The surface that the binder covered was a largely hydrophobic patch on the helices of a bacterial carboxymuconolactone decarboxylase-like domain-containing protein. It offered leucines, a proline and several aromatic rings, with arginines among them.

The target sequence was: MSFIDTPDRHAYALYIRPLLFLLRRKTGHLSEAVRLWGRVPSAFLGFLWMWRSLDRRASPVDARLRALIRTRISQLDVCAFCIDLNGSRALELGVAQDKLLALAGFAGSPLFDEAEKAALTFAETITITGRKVDAGLMARLKQHYSDDAIVELAALIAHQNLSAKFNGALGVQL

The starting design, a three-helix minibinder of 65 residues, was: DREAERFTEEYVPDLKAYFEEEGRDASPAKLERVRALVREALAAGMNGDISRMFLTLLDLFDAVQ

Computed backbone of the complex, before any changes:
């Protein structure tokens, strides 16, 4: 159970309630994360809009890679809810289970190509406190990704850190 | 969709009471605009038109401020 009691529908701002209705209809329930985000409803709309924007079909970053990156960040930030959500999404997109299980050791794994390793290194560097993106890492990314794709990767990585840190701070469980 | 219709029918009276408690405009014209926005957002979401759903929710946010 989260550290903050999850509010019922009567506590939510009226304008967010149609969204909560749609989310409940789609998934059958409202998760702790959704109930907590509902306490900051305009920020919640912005968070979801950013998620949809980053997950758009026209993204220059492959959907399977996006799910792997989000899963790796979830692991580093110790967000069990995020690991389950993003890991399940990766499997739905066709990531093999052995590749997903190898994710924490991606740097030494033959299951990841050099483009994937560069992107996952970027995710780890941004996520782990005290590490800094340097010119060498950026040159490595530019070997595989356009400038637009690198900006998308940075936004994706920051967005997943926002999510995982929000949940971790409030004790969100599975 | 009966559940979506019931939600809309319950939502507008709740919003009317909220506006009145806050000393804000609860006129029939404003409430009908809100009803239309709620119906449009729900229809867009249920039809998978997520962009229209979000833009309509932003309009609703503005309408109820």
């Amino acid at each position: 159970m989260s550290f903050i009691d999850t509010p019922d529908r009567h506590a939510y701002a009226l304008y967010i309630r149609p969204l909560l209705f749609l989310l409940r209809r789609k998934t059958g329930h409202l998760s702790e994360a959704v109930r907590l985000w509902g306490r900051v409803p305009s920020a919640f709309l912005g968070f979801l809009w950013m998620w949809r924007s980053l997950d758009r079909r026209a993204s220059p970053v492959d959907a399977r890679l996006r799910a792997l990156i989000r899963t790796r960040i979830s692991q580093l930030d110790v967000c069990a809810f995020c690991i389950d959500l993003n890991g399940s999404r990766a499997l739905e997109l066709g990531v093999a289970q052995d590749k997903l299980l190898a994710l924490a050791g991606f740097a030494g794994s033959p299951l990841f190509d050099e483009a994937e390793k560069a992107a996952l290194t970027f995710a780890e560097t941004i996520t782990i406190t005290g590490r800094k993106v340097d010119a060498g890492l950026m040159a490595r990314l530019k070997q595989h990704y356009s400038d637009d794709a690198i900006v998308e990767l940075a936004a994706l990585i920051a967005h997943q850190n926002l999510s995982a840190k929000f949940n971790g701070a409030l004790g969100v469980q599975l | 969709d009966r559940e979506a219709e019931r939600f809309t029918e319950e939502y507008v009276p709740d919003l009317k009471a909220y506006f009145e408690e806050e000393g804000r405009d609860a006129s029939p014209a404003k409430l009908e605009r809100v009803r239309a926005l709620v119906r449009e957002a729900l229809a867009a979401g249920m039809n998978g038109d997520i962009s229209r759903m979000f833009l309509t929710l932003l309009d609703l946010f503005d309408a109820v401020q």

All structures and outcomes described here were computed, by predicting each complex and scoring its interface, and none was measured.

At the start, the binder's first helix lay against target Leu14, Arg17, Pro18 and Phe21, while binder Asp1 and Glu3 formed salt bridges with target Arg25. The second helix met target Pro18, Phe21, Leu22 and Arg25. The third reached from target Tyr15 and Leu19 across to Leu45, Leu48, Trp49 and Arg52. Each step changed the binder and was compared with the parent sequence, meaning the best design up to that point.

The first step changed phenylalanine 54 to leucine in the third helix and was predicted to stabilize the complex greatly. The phenylalanine had rested against target Leu45, Leu48, Trp49 and Arg52, whereas leucine kept only Leu48 and Trp49. Contacts also shifted on the first helix, where binder Glu10 and Tyr11 picked up target His10 and Arg9, respectively. The smaller hydrophobic side chain may have let the whole binder settle more favorably despite touching less itself. Leu54 was carried forward.

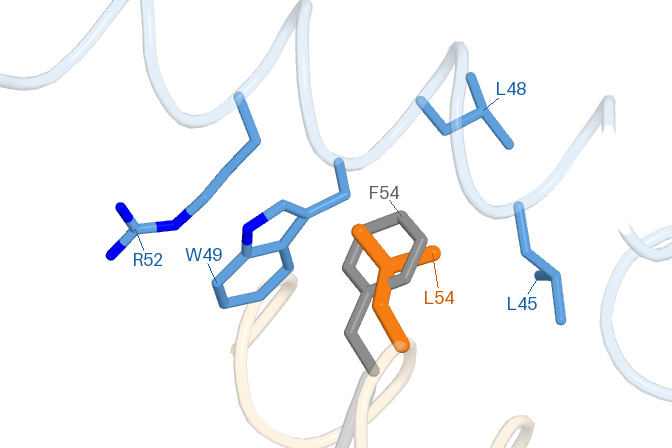
Phenylalanine 54 to leucine, with the old side chain in gray, the new one in orange, and target Leu45, Leu48, Trp49 and Arg52 in blue. Dashes in these pictures mark polar contacts in a single prediction; only those that persist from model to model count as bonds in the text.

Changing glutamate 10 to leucine and leucine 54 to tyrosine gave a far inferior design by the score. On the first helix, Glu10 had made a salt bridge with target Arg9 and a backbone hydrogen bond to His10, and leucine found no lasting contact. Tyr54 touched the same target residues as the earlier phenylalanine. The lost polar contacts, the return of a bulky ring, or both could have been responsible.

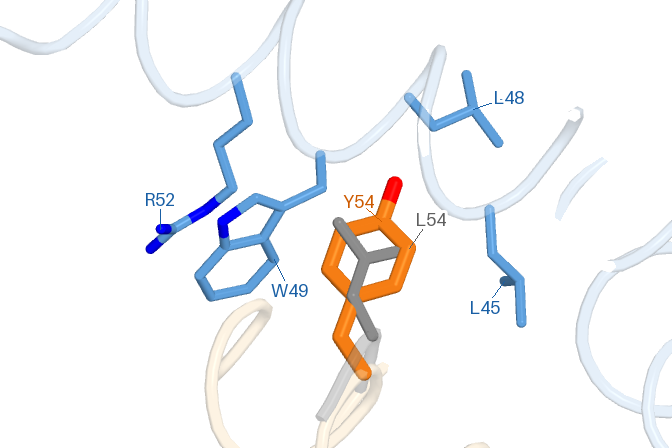
Leucine 54 to tyrosine, beside target Leu45, Leu48, Trp49 and Arg52.

Leucine 54 to lysine, made alone, was predicted to be very harmful. The binder could no longer be placed reliably, so there were no new contacts to interpret. Leucine had sat against target Leu48 and Trp49, and burying a charge among such side chains would probably be costly.

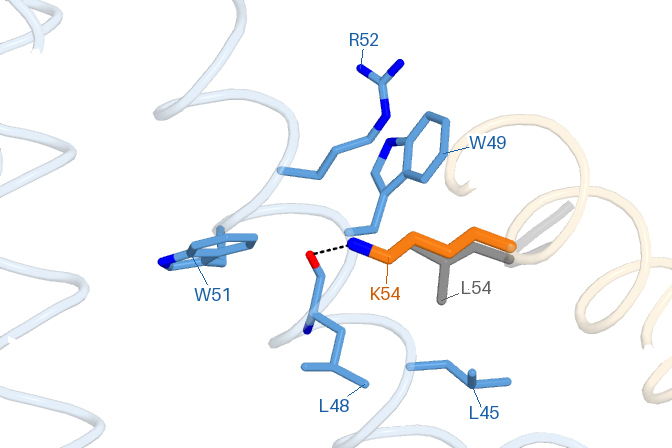
Leucine 54 to lysine, with target Leu45, Leu48, Trp49, Trp51 and Arg52.

The next step combined leucine 54 to glutamine with leucine 58 to phenylalanine and was predicted to destabilize the complex. Gln54 kept target Trp49 but lost Leu48. One helical turn along, Phe58 retained the leucine's contact with target Leu45 and added Trp49. A polar amide may have been a poor substitute on this hydrophobic surface, though the step did not separate the two changes. Neither was kept.

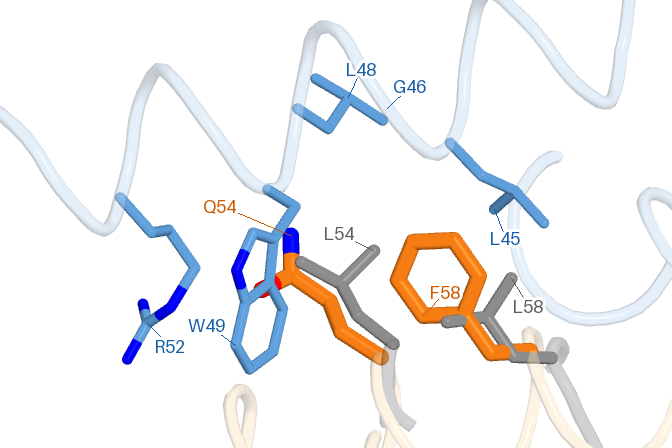
Leucine 54 to glutamine and leucine 58 to phenylalanine, near target Leu45, Leu48 and Trp49.

In the second helix, glycine 45 to isoleucine was predicted to be strongly destabilizing. Glycine had only grazed target Leu22, while isoleucine pressed against both Pro18 and Leu22. Meanwhile binder Glu10 and Tyr11 lost their contacts with target His10 and Arg9. A branched side chain where there had been none may have nudged the binder out of its preferred position.

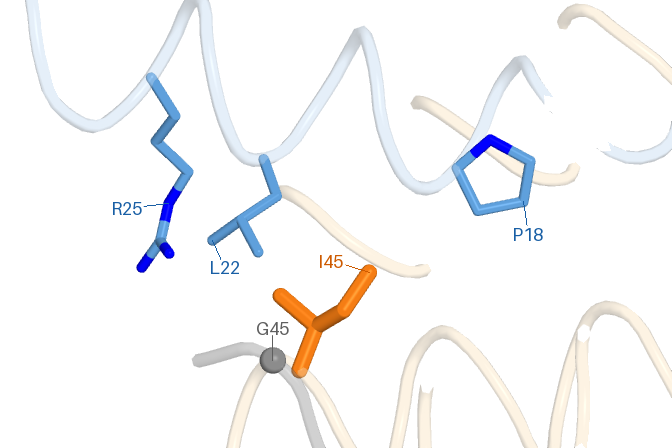
Glycine 45 to isoleucine, facing target Pro18, Leu22 and Arg25.

Valine 12 to asparagine, paired with leucine 42 to valine, scored as far inferior to the parent sequence. On the first helix, Val12 had touched target Leu14, and the polar asparagine held no consistent contact. On the second, Leu42 had covered target Pro18, Phe21 and Leu22, which the shorter valine scarcely reached. Both changes thinned the hydrophobic packing, and this step alone could not apportion the cost.

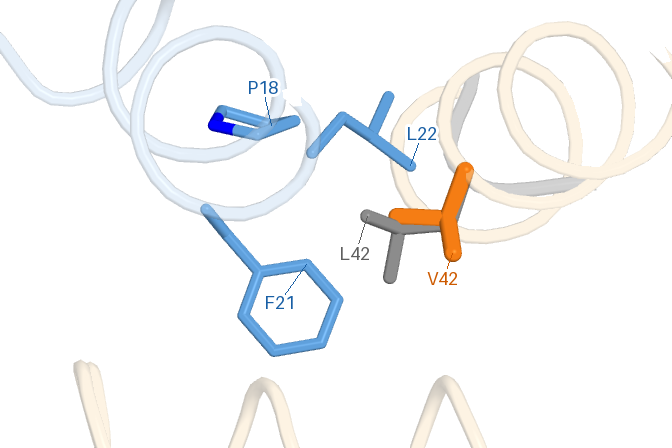
Leucine 42 to valine, opposite target Pro18, Phe21 and Leu22.

Near the end of the third helix, phenylalanine 61 to lysine was predicted to be helpful. Both side chains lay against target Tyr15, so the contacts did not explain the gain. One possibility is that lysine's carbon chain preserved the packing while its charged tip suited the surrounding water. Lys61 joined Leu54 in the parent sequence.

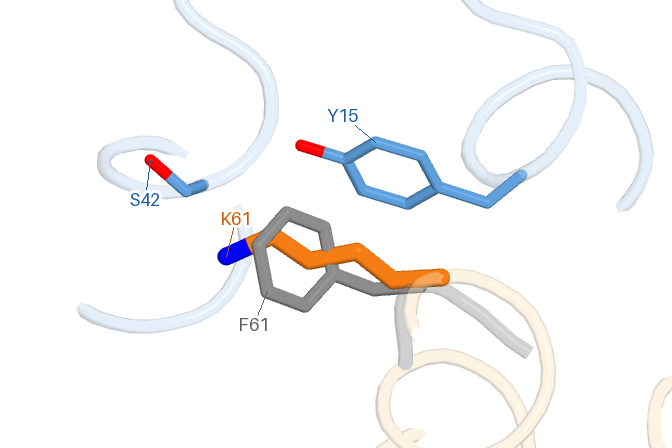
Phenylalanine 61 to lysine, with target Tyr15 and Ser42.

Changing tyrosine 11 to glutamate and leucine 54 to phenylalanine was predicted to be harmful. Glu11 preserved a backbone hydrogen bond to target Arg17 but gave up the tyrosine's packing against Arg9, Arg17 and Phe21. Phe54 added target Leu45, which binder Leu58 lost. The result agreed with the earlier preference for leucine at position 54, leaving the glutamate's share uncertain.

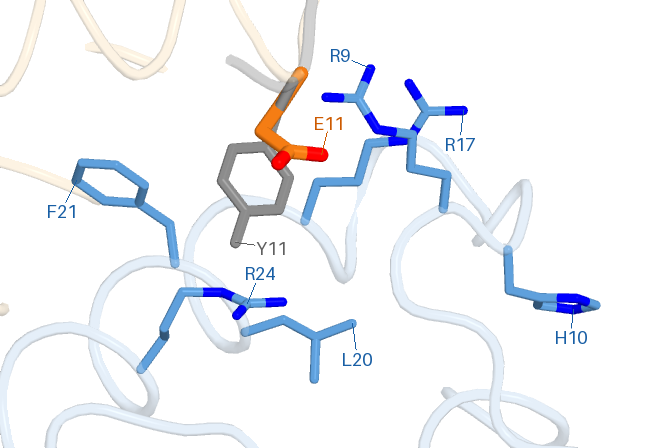
Tyrosine 11 to glutamate, among target residues including Arg9, Arg17 and Phe21.

Methionine 53 to phenylalanine, in the third helix, left the score essentially level. The ring kept the methionine's contacts with target Leu19 and Leu22 and also reached Pro18. The site seemed to accept either hydrophobic shape without rewarding the extra contact, and Met53 stayed.

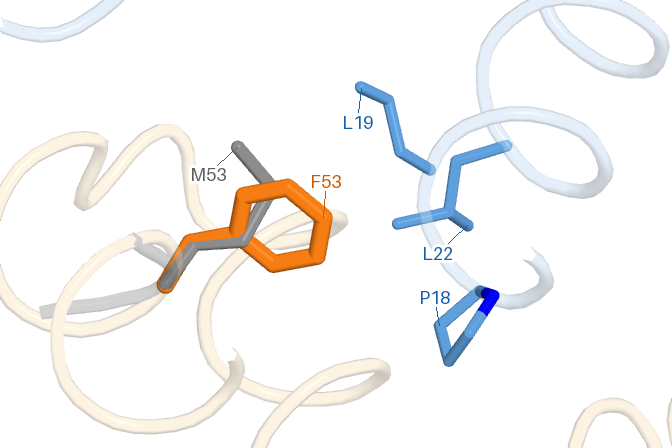
Methionine 53 to phenylalanine, against target Pro18, Leu19 and Leu22.

Phenylalanine 19 to tryptophan together with methionine 53 to tyrosine was inferior by the score. Phe19, on the first helix, had only brushed target Leu14, and tryptophan made no persistent contact. Tyr53 still lay against target Leu19 and Leu22 and added hydrogen bonding to the backbone of Pro18 and Leu19. That bonding may not have repaid the cost of removing a hydroxyl from water, or the tryptophan may have disturbed the binder's own packing.

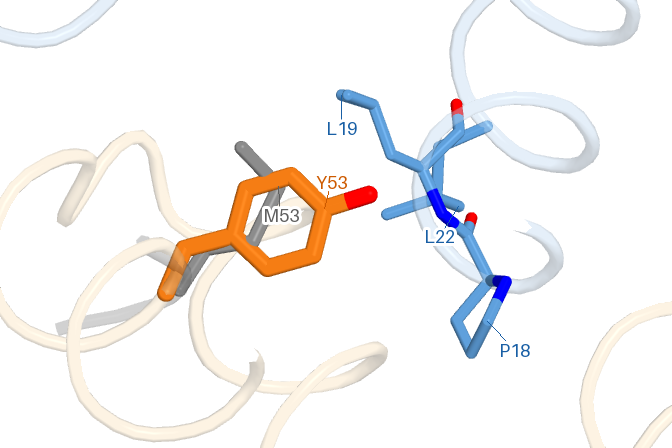
Methionine 53 to tyrosine, beside target Pro18, Leu19 and Leu22.

A step changing leucine 42 to threonine and leucine 57 to isoleucine was predicted to destabilize the complex. Thr42 kept target Phe21 but lost Pro18 and Leu22. In the third helix, Ile57 held on to target Leu45 while trading Pro18 for Tyr15 and Leu19. Both new residues branch close to the backbone and favor helices less than leucine does, so either could have cost something in shape as well as packing.

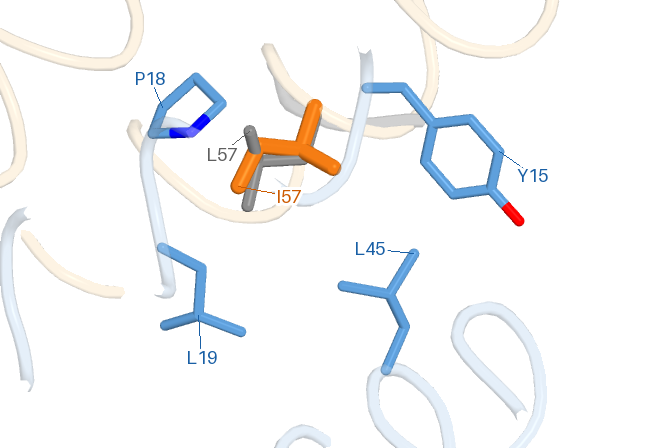
Leucine 57 to isoleucine, with target Tyr15, Pro18, Leu19 and Leu45.

Serine 51 to leucine, early in the third helix, was predicted to do great harm. Serine had sat against target Trp49, and the variant yielded no trustworthy arrangement of the two chains. There may have been too little room beside the indole ring for a larger side chain, even a hydrophobic one.

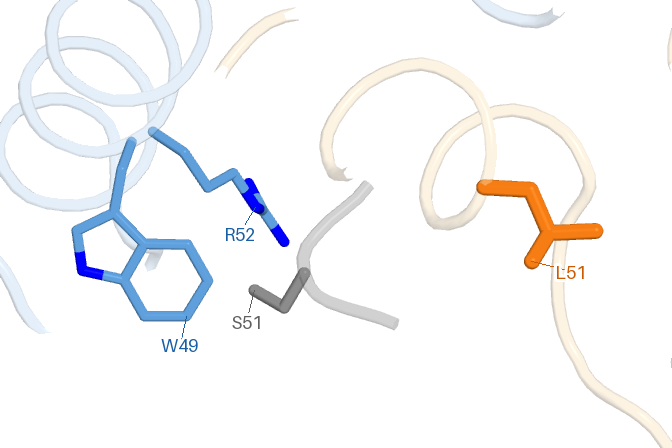
Serine 51 to leucine, with the variant laid onto the earlier design's pose near target Trp49 and Arg52.

Arginine 6 to leucine with isoleucine 50 to glutamine was predicted to be harmless, though of no benefit. On the first helix, Arg6 had touched target Phe21 while lying near the like charge of target Arg25, and leucine did neither, so lost packing may have offset relieved repulsion. On the third, Gln50 lay against target Arg52 as isoleucine had, and binder Ser51 gained a hydrogen bond to that arginine. The parent sequence was retained.

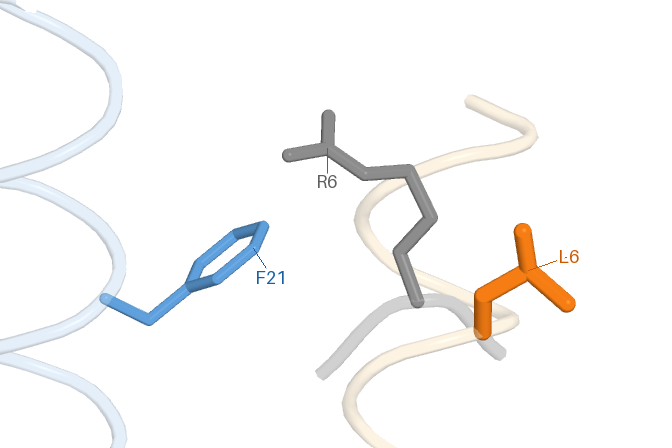
Arginine 6 to leucine, near target Phe21.

Changing tyrosine 11 to methionine made no appreciable difference to the score. Tyrosine had contacted target Arg9, Arg17 and Phe21, with a backbone hydrogen bond to Arg17, whereas methionine lay on Leu14 and Pro18. This part of the first helix apparently had alternative ways to meet the target, of similar worth. Tyr11 remained.

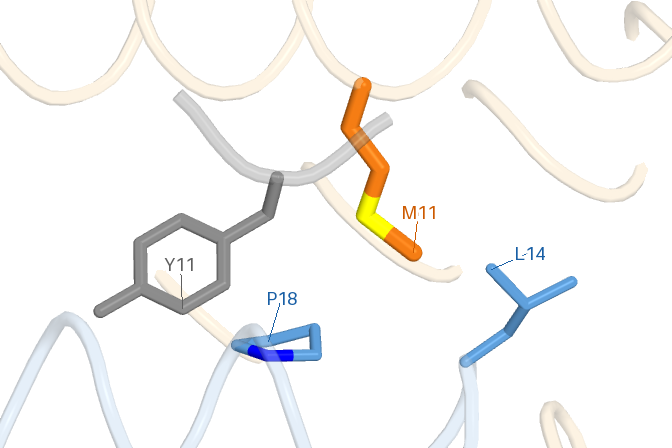
Tyrosine 11 to methionine, with the old binder laid onto the new pose beside target Leu14 and Pro18.

Leucine 15 to alanine, combined with leucine 58 to phenylalanine, was far superior by the score. Ala15, on the first helix, still touched target Leu14, and Phe58 spanned target Leu45 and Trp49 where leucine had reached only Leu45. Binder Asp14 gained a salt bridge with target Arg17, binder Ser51 hydrogen-bonded to target Arg52, and binder Tyr11 shifted its packing from target Arg17 to Leu14.

The alanine may have let the first helix reseat while the ring filled space under the third, but neither change was tested alone. Phe58 had made the same contacts when paired with Gln54, which suggested that the glutamine had been the liability there. Both Ala15 and Phe58 entered the parent sequence.

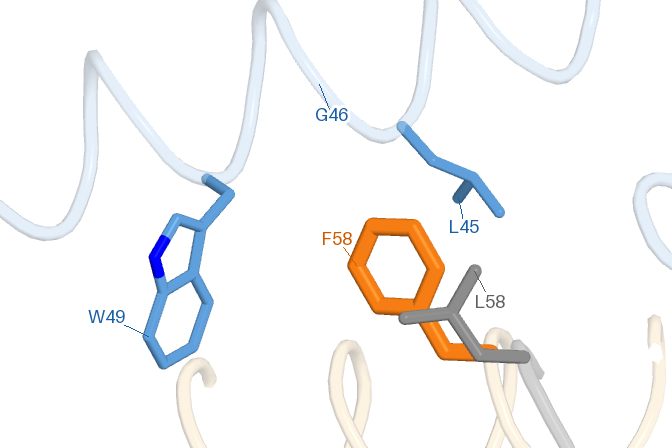
Leucine 58 to phenylalanine, alongside target Leu45, Gly46 and Trp49.

Leucine 42 to valine, this time by itself, was predicted to be harmless but no improvement. Valine kept target Phe21 and released Pro18 and Leu22, and the salt bridge from binder Asp14 to target Arg17 disappeared. This tolerance pointed to Asn12 as the likelier cause of the earlier paired loss, although the parent sequence had changed since then. Leu42 was kept.

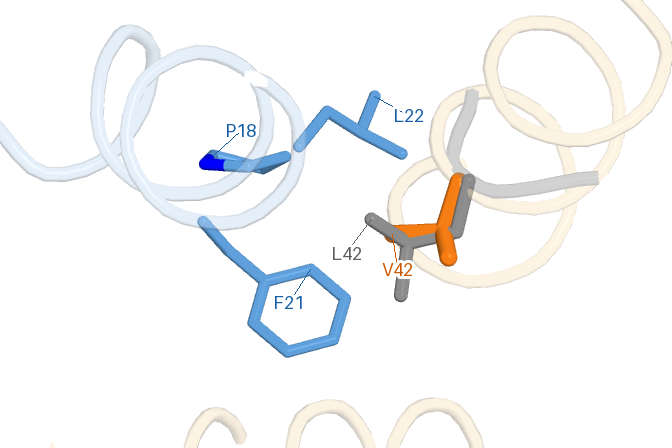
Leucine 42 to valine as a single change, with target Pro18, Phe21 and Leu22.

With leucine 42 to phenylalanine, the design scored on a par with the parent sequence and was not adopted. The ring covered target Pro18, Phe21 and Leu22 just as leucine had, and binder Met46 gained contact with target Leu22. The salt bridge from binder Asp14 was again lost without an evident penalty, suggesting that it was not essential.

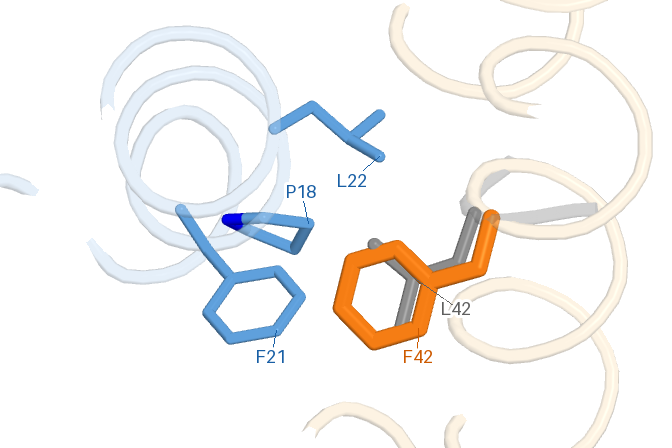
Leucine 42 to phenylalanine, against target Pro18, Phe21 and Leu22.

The best design overall carried leucine 15 to alanine, phenylalanine 54 to leucine, leucine 58 to phenylalanine and phenylalanine 61 to lysine. It was far superior to the start by the score, and its interface was predicted with confidence.

Its sequence was: DREAERFTEEYVPDAKAYFEEEGRDASPAKLERVRALVREALAAGMNGDISRMLLTLFDLKDAVQ

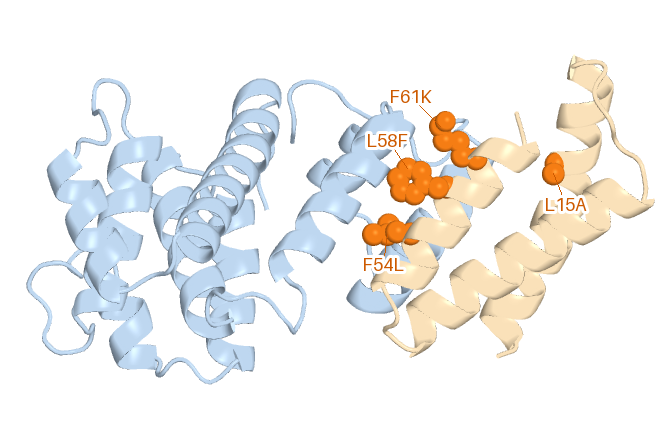
The whole final complex, with the target in pale blue, the binder in pale orange, and the side chains that differ from the start as orange spheres.

Against this target, the predictions favored hydrophobic side chains of the right size over simply adding contact. The binder's third helix carried much of the interface, with the clearest preferences around target Leu45, Leu48 and Trp49. There they favored leucine at binder position 54 over aromatic, polar or charged alternatives, a small serine at 51, and phenylalanine at 58 when accompanied by alanine at 15. Methionine or phenylalanine at binder position 53 suited target Leu19 and Leu22, and lysine was preferred to phenylalanine at 61, beside target Tyr15.

On the other helices, binder Phe7, Tyr11 and Leu42 covered the target surface around Pro18 and Phe21, with methionine tolerated at 11 and valine or phenylalanine at 42. The predictions argued most directly against bulk at binder positions 45 and 51 and against lysine or phenylalanine at 54. Less certainly, because the evidence came from paired changes, they also disfavored polar replacements at binder positions 12, 42 and 53, which faced hydrophobic parts of the target.